Interviewer: The target is a DUF1294 domain-containing protein from Peptoniphilus: MENIYIVIILNLMNFILYGLDKFKAKHKMWRISEKTLLTFSLVAGLGGLAGMEFFRHKTREKKFYIANFIGILATIYVTLK

The starting antibody Fv, numbered sequentially along each chain, is: VH: EVQLVQSGAEVKKPGSSVKVSCKASGYTFYDYSISWVRQAPGQGLEWMGEILLSADEIYYAQKFQGRVTITADESTSTAYMELSSLRSEDTAVYYCARYDNYRDITDYWGQGTLVTVSS VL: NFMLTQPHSVSESPGKTVTISCTRSSGSIRFLFVQWYQQRPGSAPTTVIYRHTDRPSGVPDRFSGSIDSSSNSASLTISGLKTEDEADYYCQSWDISTESTVFGGGTKLTVL

Modelled complex:
């Protein structure tokens, strides 16, 4: 319970990162590295998966789905203990 | 060993269509954009459009909106540009070029395809 | 939308320095990356500058790029000019409002 604000913030940040990276890709701006997106996805999988689907970004790369599913499972584990 | 190999030169009549292919090799096709640029004899570079596969986006220059169609076949790693309702002023060399969205560089160009529109 | 204006031609002697300008007609030059292309006769273009100032691998360090916010322009500077630098040069940037690429009109560099 004490970590719920951190979980919410990380997932909001990751959702925004996918949207920001989509905008940067569309407009030829400095991209957010794949390592950064994958790292946040491992701890904020719900936000990342939502970002992928809402922005239609990185949806053809299995590694992003895998990382976000791992992050969802990790979030469930931490919140249910 | 990144290569972009375009289809051969074509001679077309006014009012017809042309479809130029750009076969990519030596890299993961989905990870990069393909831009289409043409150059009329003695003229500068003119952008026609771009397909950004990783973000499911296709862009068309306003001048060509309604006449140009850009597609890609991921299974063959080939991009296509089709220009319809050809006129003599469409006589040009048509290039495809790879754009790297992570390095922000256009790093490889096809050899060019001469399309001549004459009656 | 905007235009990128380049001089039609420039010339300079071998060993000297030339600067090719690229002025953006509206919106700030600094917010969207400028690329510079070299095109020799009969060949496809090649990139000599990207991200305003960066050189691709294999491009000599005598090629440099810069931007100037006060004049809203980008510049390609070639020092120690060689006869092999004789080519057409194009600047290029992206237009967010029309979601399209804009090329400059091109500059013919003659090395005398």
């Amino acid at each position: 319970m004490e970590n719920i604000y951190i979980v919410i913030i990380l997932n909001l940040m990751n959702f925004i990162l996918y949207g920001l990276d989509k905008f940067k890709a569309k407009h030829k701006m400095w991209r957010i590295s794949e390592k950064t997106l994958l790292t946040f996805s491992l701890v904020a999988g719900l936000g990342g998966l939502a970002g992928m689907e809402f922005f239609r970004h990185k949806t053809r790369e299995k590694k992003f789905y895998i990382a976000n599913f791992i992050g969802i499972l990790a979030t469930i584990y931490v919140t249910l203990k | 060993e990144v290569q972009l190999v375009q289809s051969g030169a074509e001679v077309k009549k006014p009012g017809s269509s042309v479809k130029v292919s750009c076969k990519a090799s030596g890299y993961t096709f989905y990870d990069y954009s393909i831009s289409w640029v043409r150059q009329a004899p003695g003229q500068g570079l003119e952008w026609m459009g771009e397909i950004l596969l990783s973000a499911d986006e296709i862009y068309y220059a306003q001048k060509f909106q309604g006449r140009v169609t850009i597609t890609a076949d991921e299974s063959t790693s080939t991009a296509y540009m089709e220009l319809s309702s050809l006129r003599s002023e469409d006589t040009a060399v048509y290039y495809c070029a790879r754009y790297d969205n992570y390095r922000d560089i256009t790093d490889y160009w096809g050899q060019g395809t001469l399309v001549t529109v004459s009656s | 939308n905007f235009m990128l204006t380049q001089p039609h031609s420039v010339s300079e002697s071998p060993g000297k320095t030339v600067t090719i300008s690229c002025t953006r007609s509206s919106g700030s030059i600094r917010f969207l990356f400028v690329q510079w292309y070299q095109q020799r006769p009969g060949s496809a273009p090649t990139t000599v500058i990207y991200r305003h100032t960066d050189r691709p691998s294999g491009v000599p360090d005598r090629f440099s790029g810069s931007i100037d916010s006060s004049s809203n322009s980008a510049s390609l500077t070639i020092s120690g000019l060689k006869t092999e630098d004789e080519a057409d040069y194009y600047c290029q940037s992206w237009d967010i409002s029309t979601e399209s690429t804009v090329f400059g009109g091109g500059t013919k560099l003659t090395v005398l």

Designer: Every structure and effect here comes from comparing computer predictions, not from measurement.

Interviewer: What does light-chain R51->Y do? The CDR-L2 arginine rests against target W30.

Designer: Predicted affinity is about unchanged, so the starting design remains the incumbent. Tyrosine also lies against W30 and seems an adequate substitute, although heavy-chain Y30 loses contact with target R60.

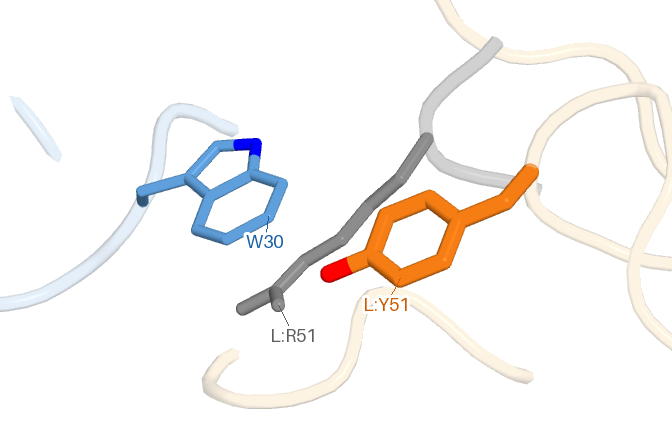
Light-chain R51->Y beside target W30, with the old side chain gray, the new one orange and the target blue. Here and below, any dashes link polar atoms that lie close in one sampled model; the description keeps to bonds found in a majority of the models.

Interviewer: And heavy-chain Y102->A / light-chain E99->V? The CDR-H3 tyrosine hydrogen-bonds to target R31 and K58, while the CDR-L3 glutamate pairs with target K26.

Designer: The predicted effect is negative. No reliable binding arrangement emerges, so there are no new contacts to interpret, and neither mutation can be blamed alone.

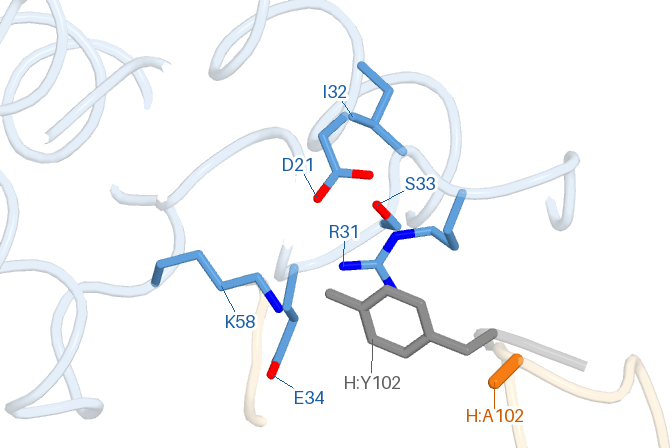
Heavy-chain Y102->A, with target residues including R31, E34 and K58.

Interviewer: What about heavy-chain A55->L? This CDR-H2 alanine touches target K22 and hydrogen-bonds to it through its backbone.

Designer: Predicted affinity increases greatly, and this variant becomes the incumbent. Leucine spans K22, A25 and K26 on a target helix. Lysines have long hydrocarbon stems, and covering those along with A25 probably outweighs the lost hydrogen bond.

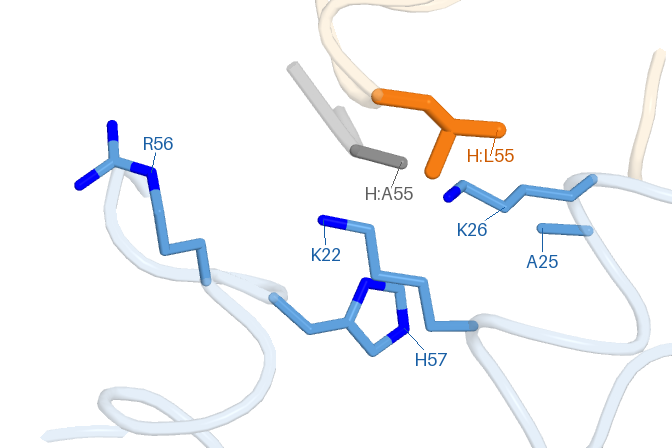
Heavy-chain A55->L, with target K22, A25, K26, R56 and H57.

Interviewer: How does light-chain T98->A fare? The threonine, in CDR-L3, has no consistent target contact.

Designer: The predicted effect is neutral, and threonine stays. Alanine makes no lasting contact either, which likely explains the indifference.

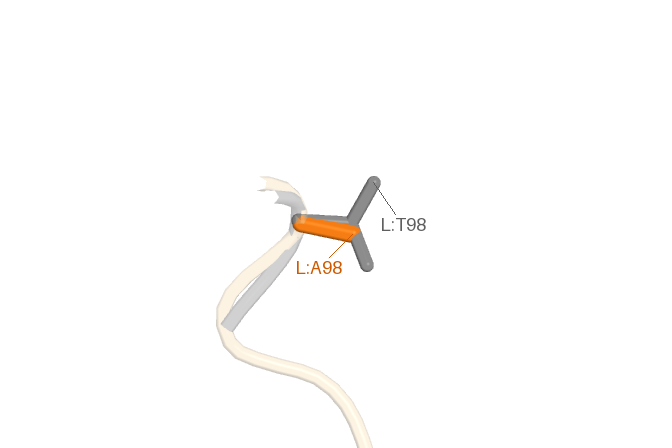
Light-chain T98->A, with no target residue near enough to show.

Interviewer: Take heavy-chain E57->T / light-chain F31->S. The CDR-H2 glutamate forms a salt bridge with target K26, and the CDR-L1 phenylalanine has no regular target partner.

Designer: The predicted effect is positive, and both mutations join the incumbent. Threonine only grazes K26 and serine stays off the target, but neighboring light-chain L32 now meets target K28. The light-chain loop may settle more favorably, though the two contributions cannot be separated.

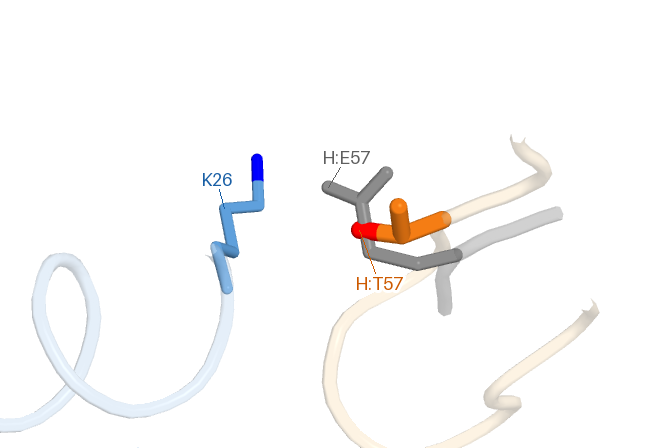
Heavy-chain E57->T beside target K26.

Interviewer: In CDR-H3, heavy-chain N101 now hydrogen-bonds to target R31. What happens with N101->D?

Designer: Predicted affinity holds roughly level, so asparagine remains. Aspartate makes a salt bridge with R31, but the cost of stripping water from the charges may cancel their attraction.

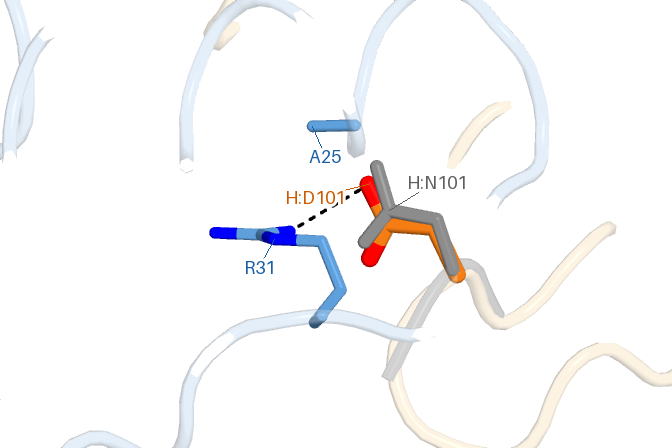
Heavy-chain N101->D, with target A25 and R31.

Interviewer: What of heavy-chain Y30->Q / light-chain I96->T? The CDR-H1 tyrosine lies against target R60 and hydrogen-bonds to it, and the CDR-L3 isoleucine touches target H27.

Designer: Predicted affinity decreases sharply. Glutamine scarcely reaches R60, which instead engages heavy-chain L53 and D56, while threonine still meets H27. Losing an aromatic face against arginine is a plausible cause, but the smaller, more polar threonine could contribute too.

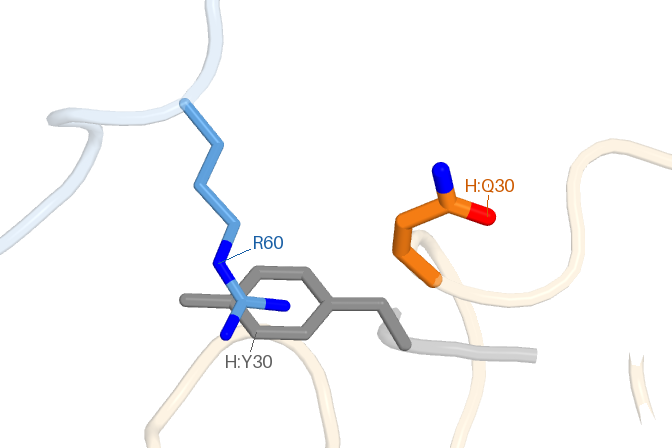
Heavy-chain Y30->Q beside target R60.

Interviewer: And heavy-chain T57->S, where the threonine just brushes target K26?

Designer: There is no appreciable predicted effect, and the incumbent keeps threonine. Serine touches K26 just as lightly, suggesting that the methyl group matters little.

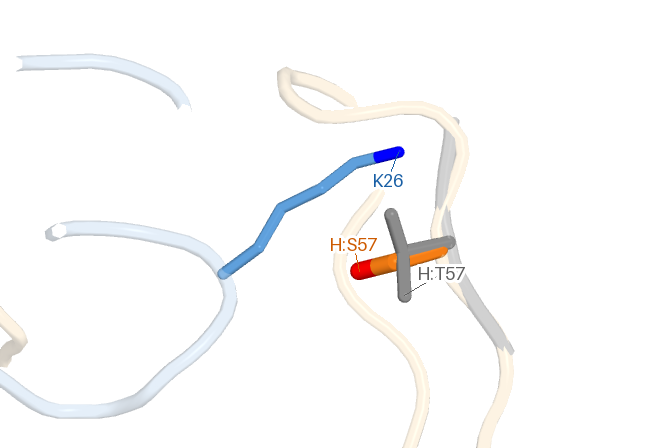
Heavy-chain T57->S beside target K26.

Interviewer: Light-chain S100, in CDR-L3, has no stable contact with the target. What does S100->A give?

Designer: About the same predicted affinity, so serine stays. Alanine also finds no partner, and the hydroxyl appears dispensable.

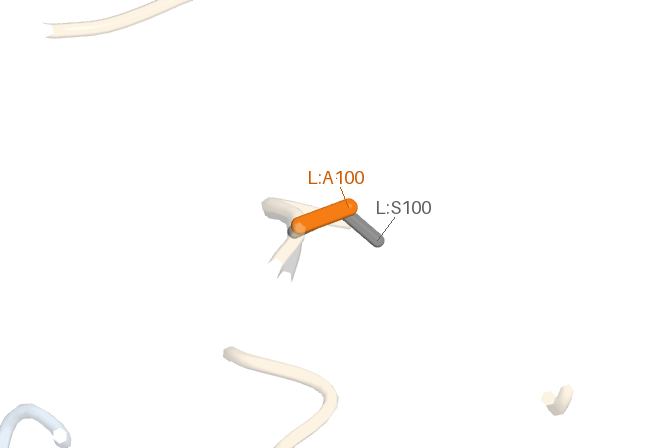
Light-chain S100->A, with no target residue within drawing range.

Interviewer: How about light-chain R51->F, replacing the arginine against target W30?

Designer: The predicted effect is negative. Phenylalanine still meets W30. Elsewhere, heavy-chain N101 gains contact with target A25, and heavy-chain Y30 loses its hydrogen bond to target R60. Since tyrosine is tolerated, position 51 may prefer a polar tip, but the contacts do not clearly explain the difference.

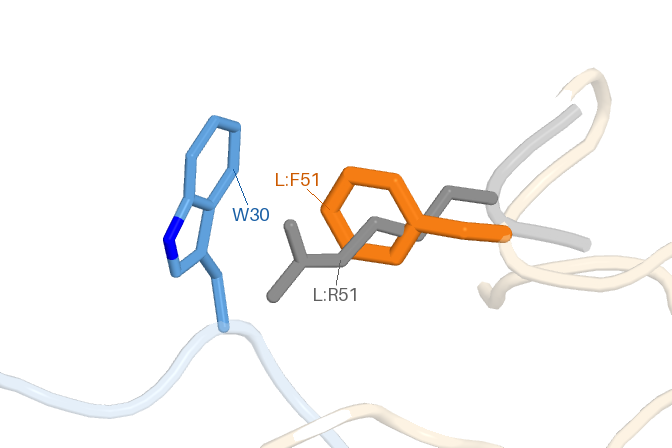
Light-chain R51->F beside target W30.

Interviewer: Light-chain F33, in CDR-L1, also leans on target W30. What follows from F33->L?

Designer: Predicted affinity decreases. Leucine touches target M29 as well as W30, but light-chain L32 loses target K28. A flat ring may fit the tryptophan and support the loop better than a branched side chain does.

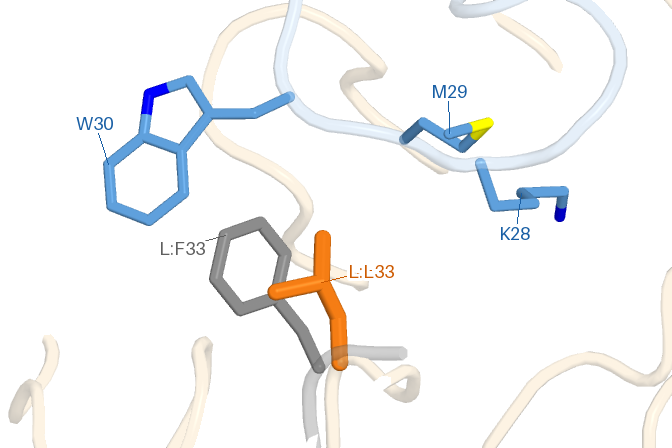
Light-chain F33->L, with target K28, M29 and W30.

Interviewer: Consider heavy-chain Y102->F / light-chain L32->I. The tyrosine hydrogen-bonds to target R31 and K58 and lies against R31 and E34. The CDR-L1 leucine contacts target K28 and M29.

Designer: This pair has a negative predicted effect. Phenylalanine keeps only the packing against R31, and isoleucine keeps only M29. The missing hydroxyl accounts for the lost hydrogen bonds, though either mutation could be responsible for the decline.

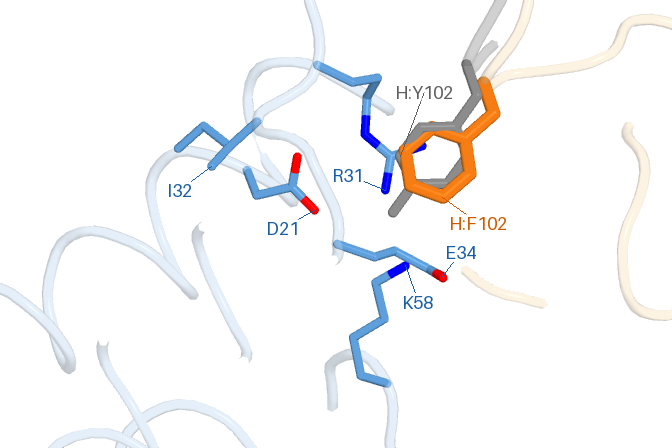
Heavy-chain Y102->F, with target D21, R31, I32, E34 and K58.

Interviewer: And heavy-chain L55->D / light-chain L32->S? The first leucine covers target K22, A25 and K26, and the second target K28 and M29.

Designer: There is a large decrease in predicted affinity. Aspartate forms a salt bridge with K22, and heavy-chain D56 gains one with target R60, while serine has no persistent contact. Charge pairing apparently cannot make up for removing both nonpolar patches, even on so basic a surface.

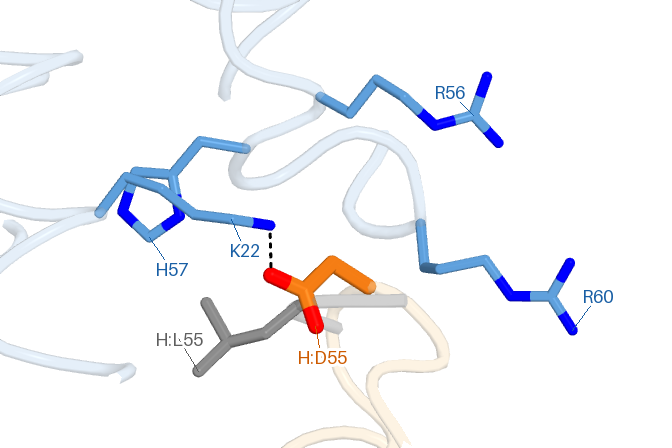
Heavy-chain L55->D, with the old binder overlaid on the new pose, near target K22, R56, H57 and R60.

Interviewer: What about heavy-chain E50->D / Y102->S? The CDR-H2 glutamate pairs with target K28, and the tyrosine engages target R31, E34 and K58.

Designer: The predicted effect is negative, and the incumbent stands. Aspartate preserves the K28 salt bridge, whereas serine holds none of the tyrosine's contacts. That points toward position 102, without isolating it.

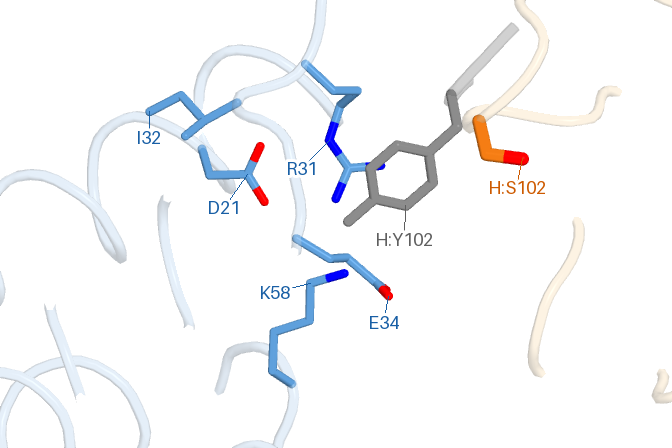
Heavy-chain Y102->S, with target D21, R31, I32, E34 and K58.

Interviewer: In the incumbent, light-chain E99 sits against target H27. How does E99->S compare?

Designer: Predicted affinity hardly moves, so glutamate is retained. Serine only skims H27, which suggests that this contact contributes little.

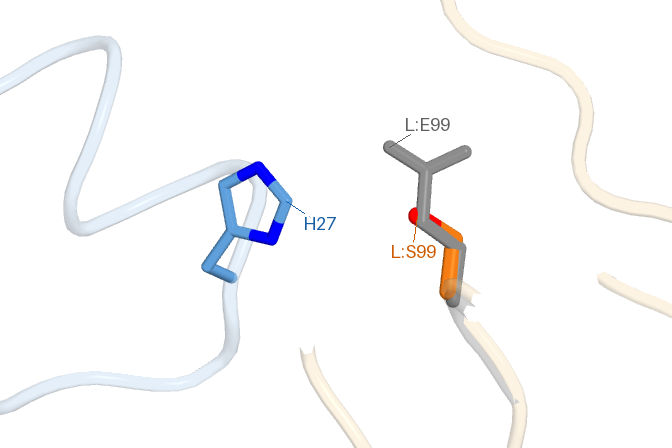
Light-chain E99->S beside target H27.

Interviewer: And heavy-chain D104->L? This CDR-H3 aspartate makes only glancing contact with target K28, M29 and W30.

Designer: Predicted affinity increases, making this variant the incumbent. Leucine nestles against M29 and W30, whose largely nonpolar side chains probably suit it better than a carboxylate. Light-chain W94 also gains a hydrogen bond to target H27, and heavy-chain T57 settles against target K26.

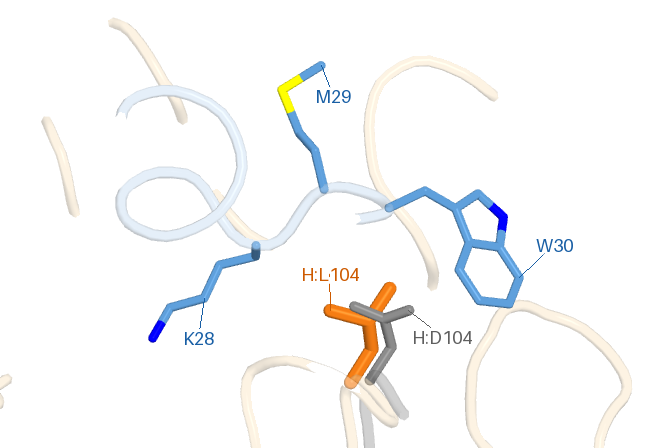
Heavy-chain D104->L, with target K28, M29 and W30.

Interviewer: Which variant ranks highest overall?

Designer: The one carrying heavy-chain A55->L / E57->T / D104->L and light-chain F31->S. Its modelled interface is confident, and its predicted affinity is far above that of the start. Its sequence is: VH: EVQLVQSGAEVKKPGSSVKVSCKASGYTFYDYSISWVRQAPGQGLEWMGEILLSLDTIYYAQKFQGRVTITADESTSTAYMELSSLRSEDTAVYYCARYDNYRLITDYWGQGTLVTVSS VL: NFMLTQPHSVSESPGKTVTISCTRSSGSIRSLFVQWYQQRPGSAPTTVIYRHTDRPSGVPDRFSGSIDSSSNSASLTISGLKTEDEADYYCQSWDISTESTVFGGGTKLTVL

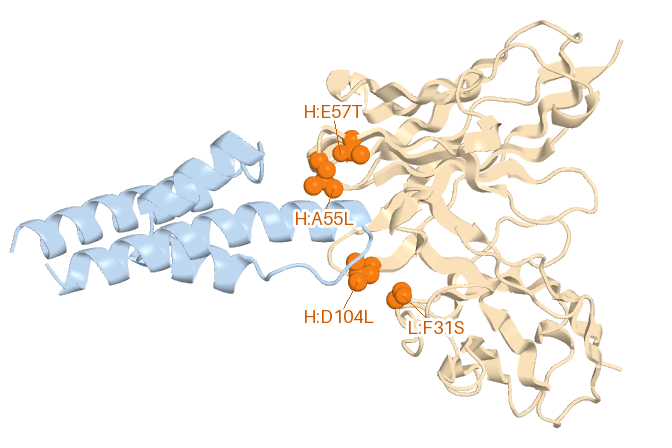
The final complex, with the target pale blue, the binder pale orange and side chains that differ from the start as orange spheres.

Interviewer: So what does this target want from a binder?

Designer: Although the site is rich in lysine and arginine, the predictions most clearly favor nonpolar packing. They prefer leucine at heavy-chain 55 against target K22, A25 and K26, and leucine at heavy-chain 104 against target M29 and W30. Beside W30, they favor an aromatic ring at light-chain 33 and arginine or tyrosine at light-chain 51.

Paired mutations suggest, less certainly, keeping heavy-chain Y30 on target R60, heavy-chain Y102 on target R31 and K58, and light-chain L32 and I96 on target K28 and H27. Acidic heavy-chain E50, D56 and E74 pair with target K28, R56 and R60 in the model, though their individual worth is untested. Light-chain 98, 99 and 100 each tolerate a small replacement.

The predictions argue against trading the leucines for charged or small polar residues, shrinking the contacting aromatics, or assuming that an extra salt bridge is an improvement.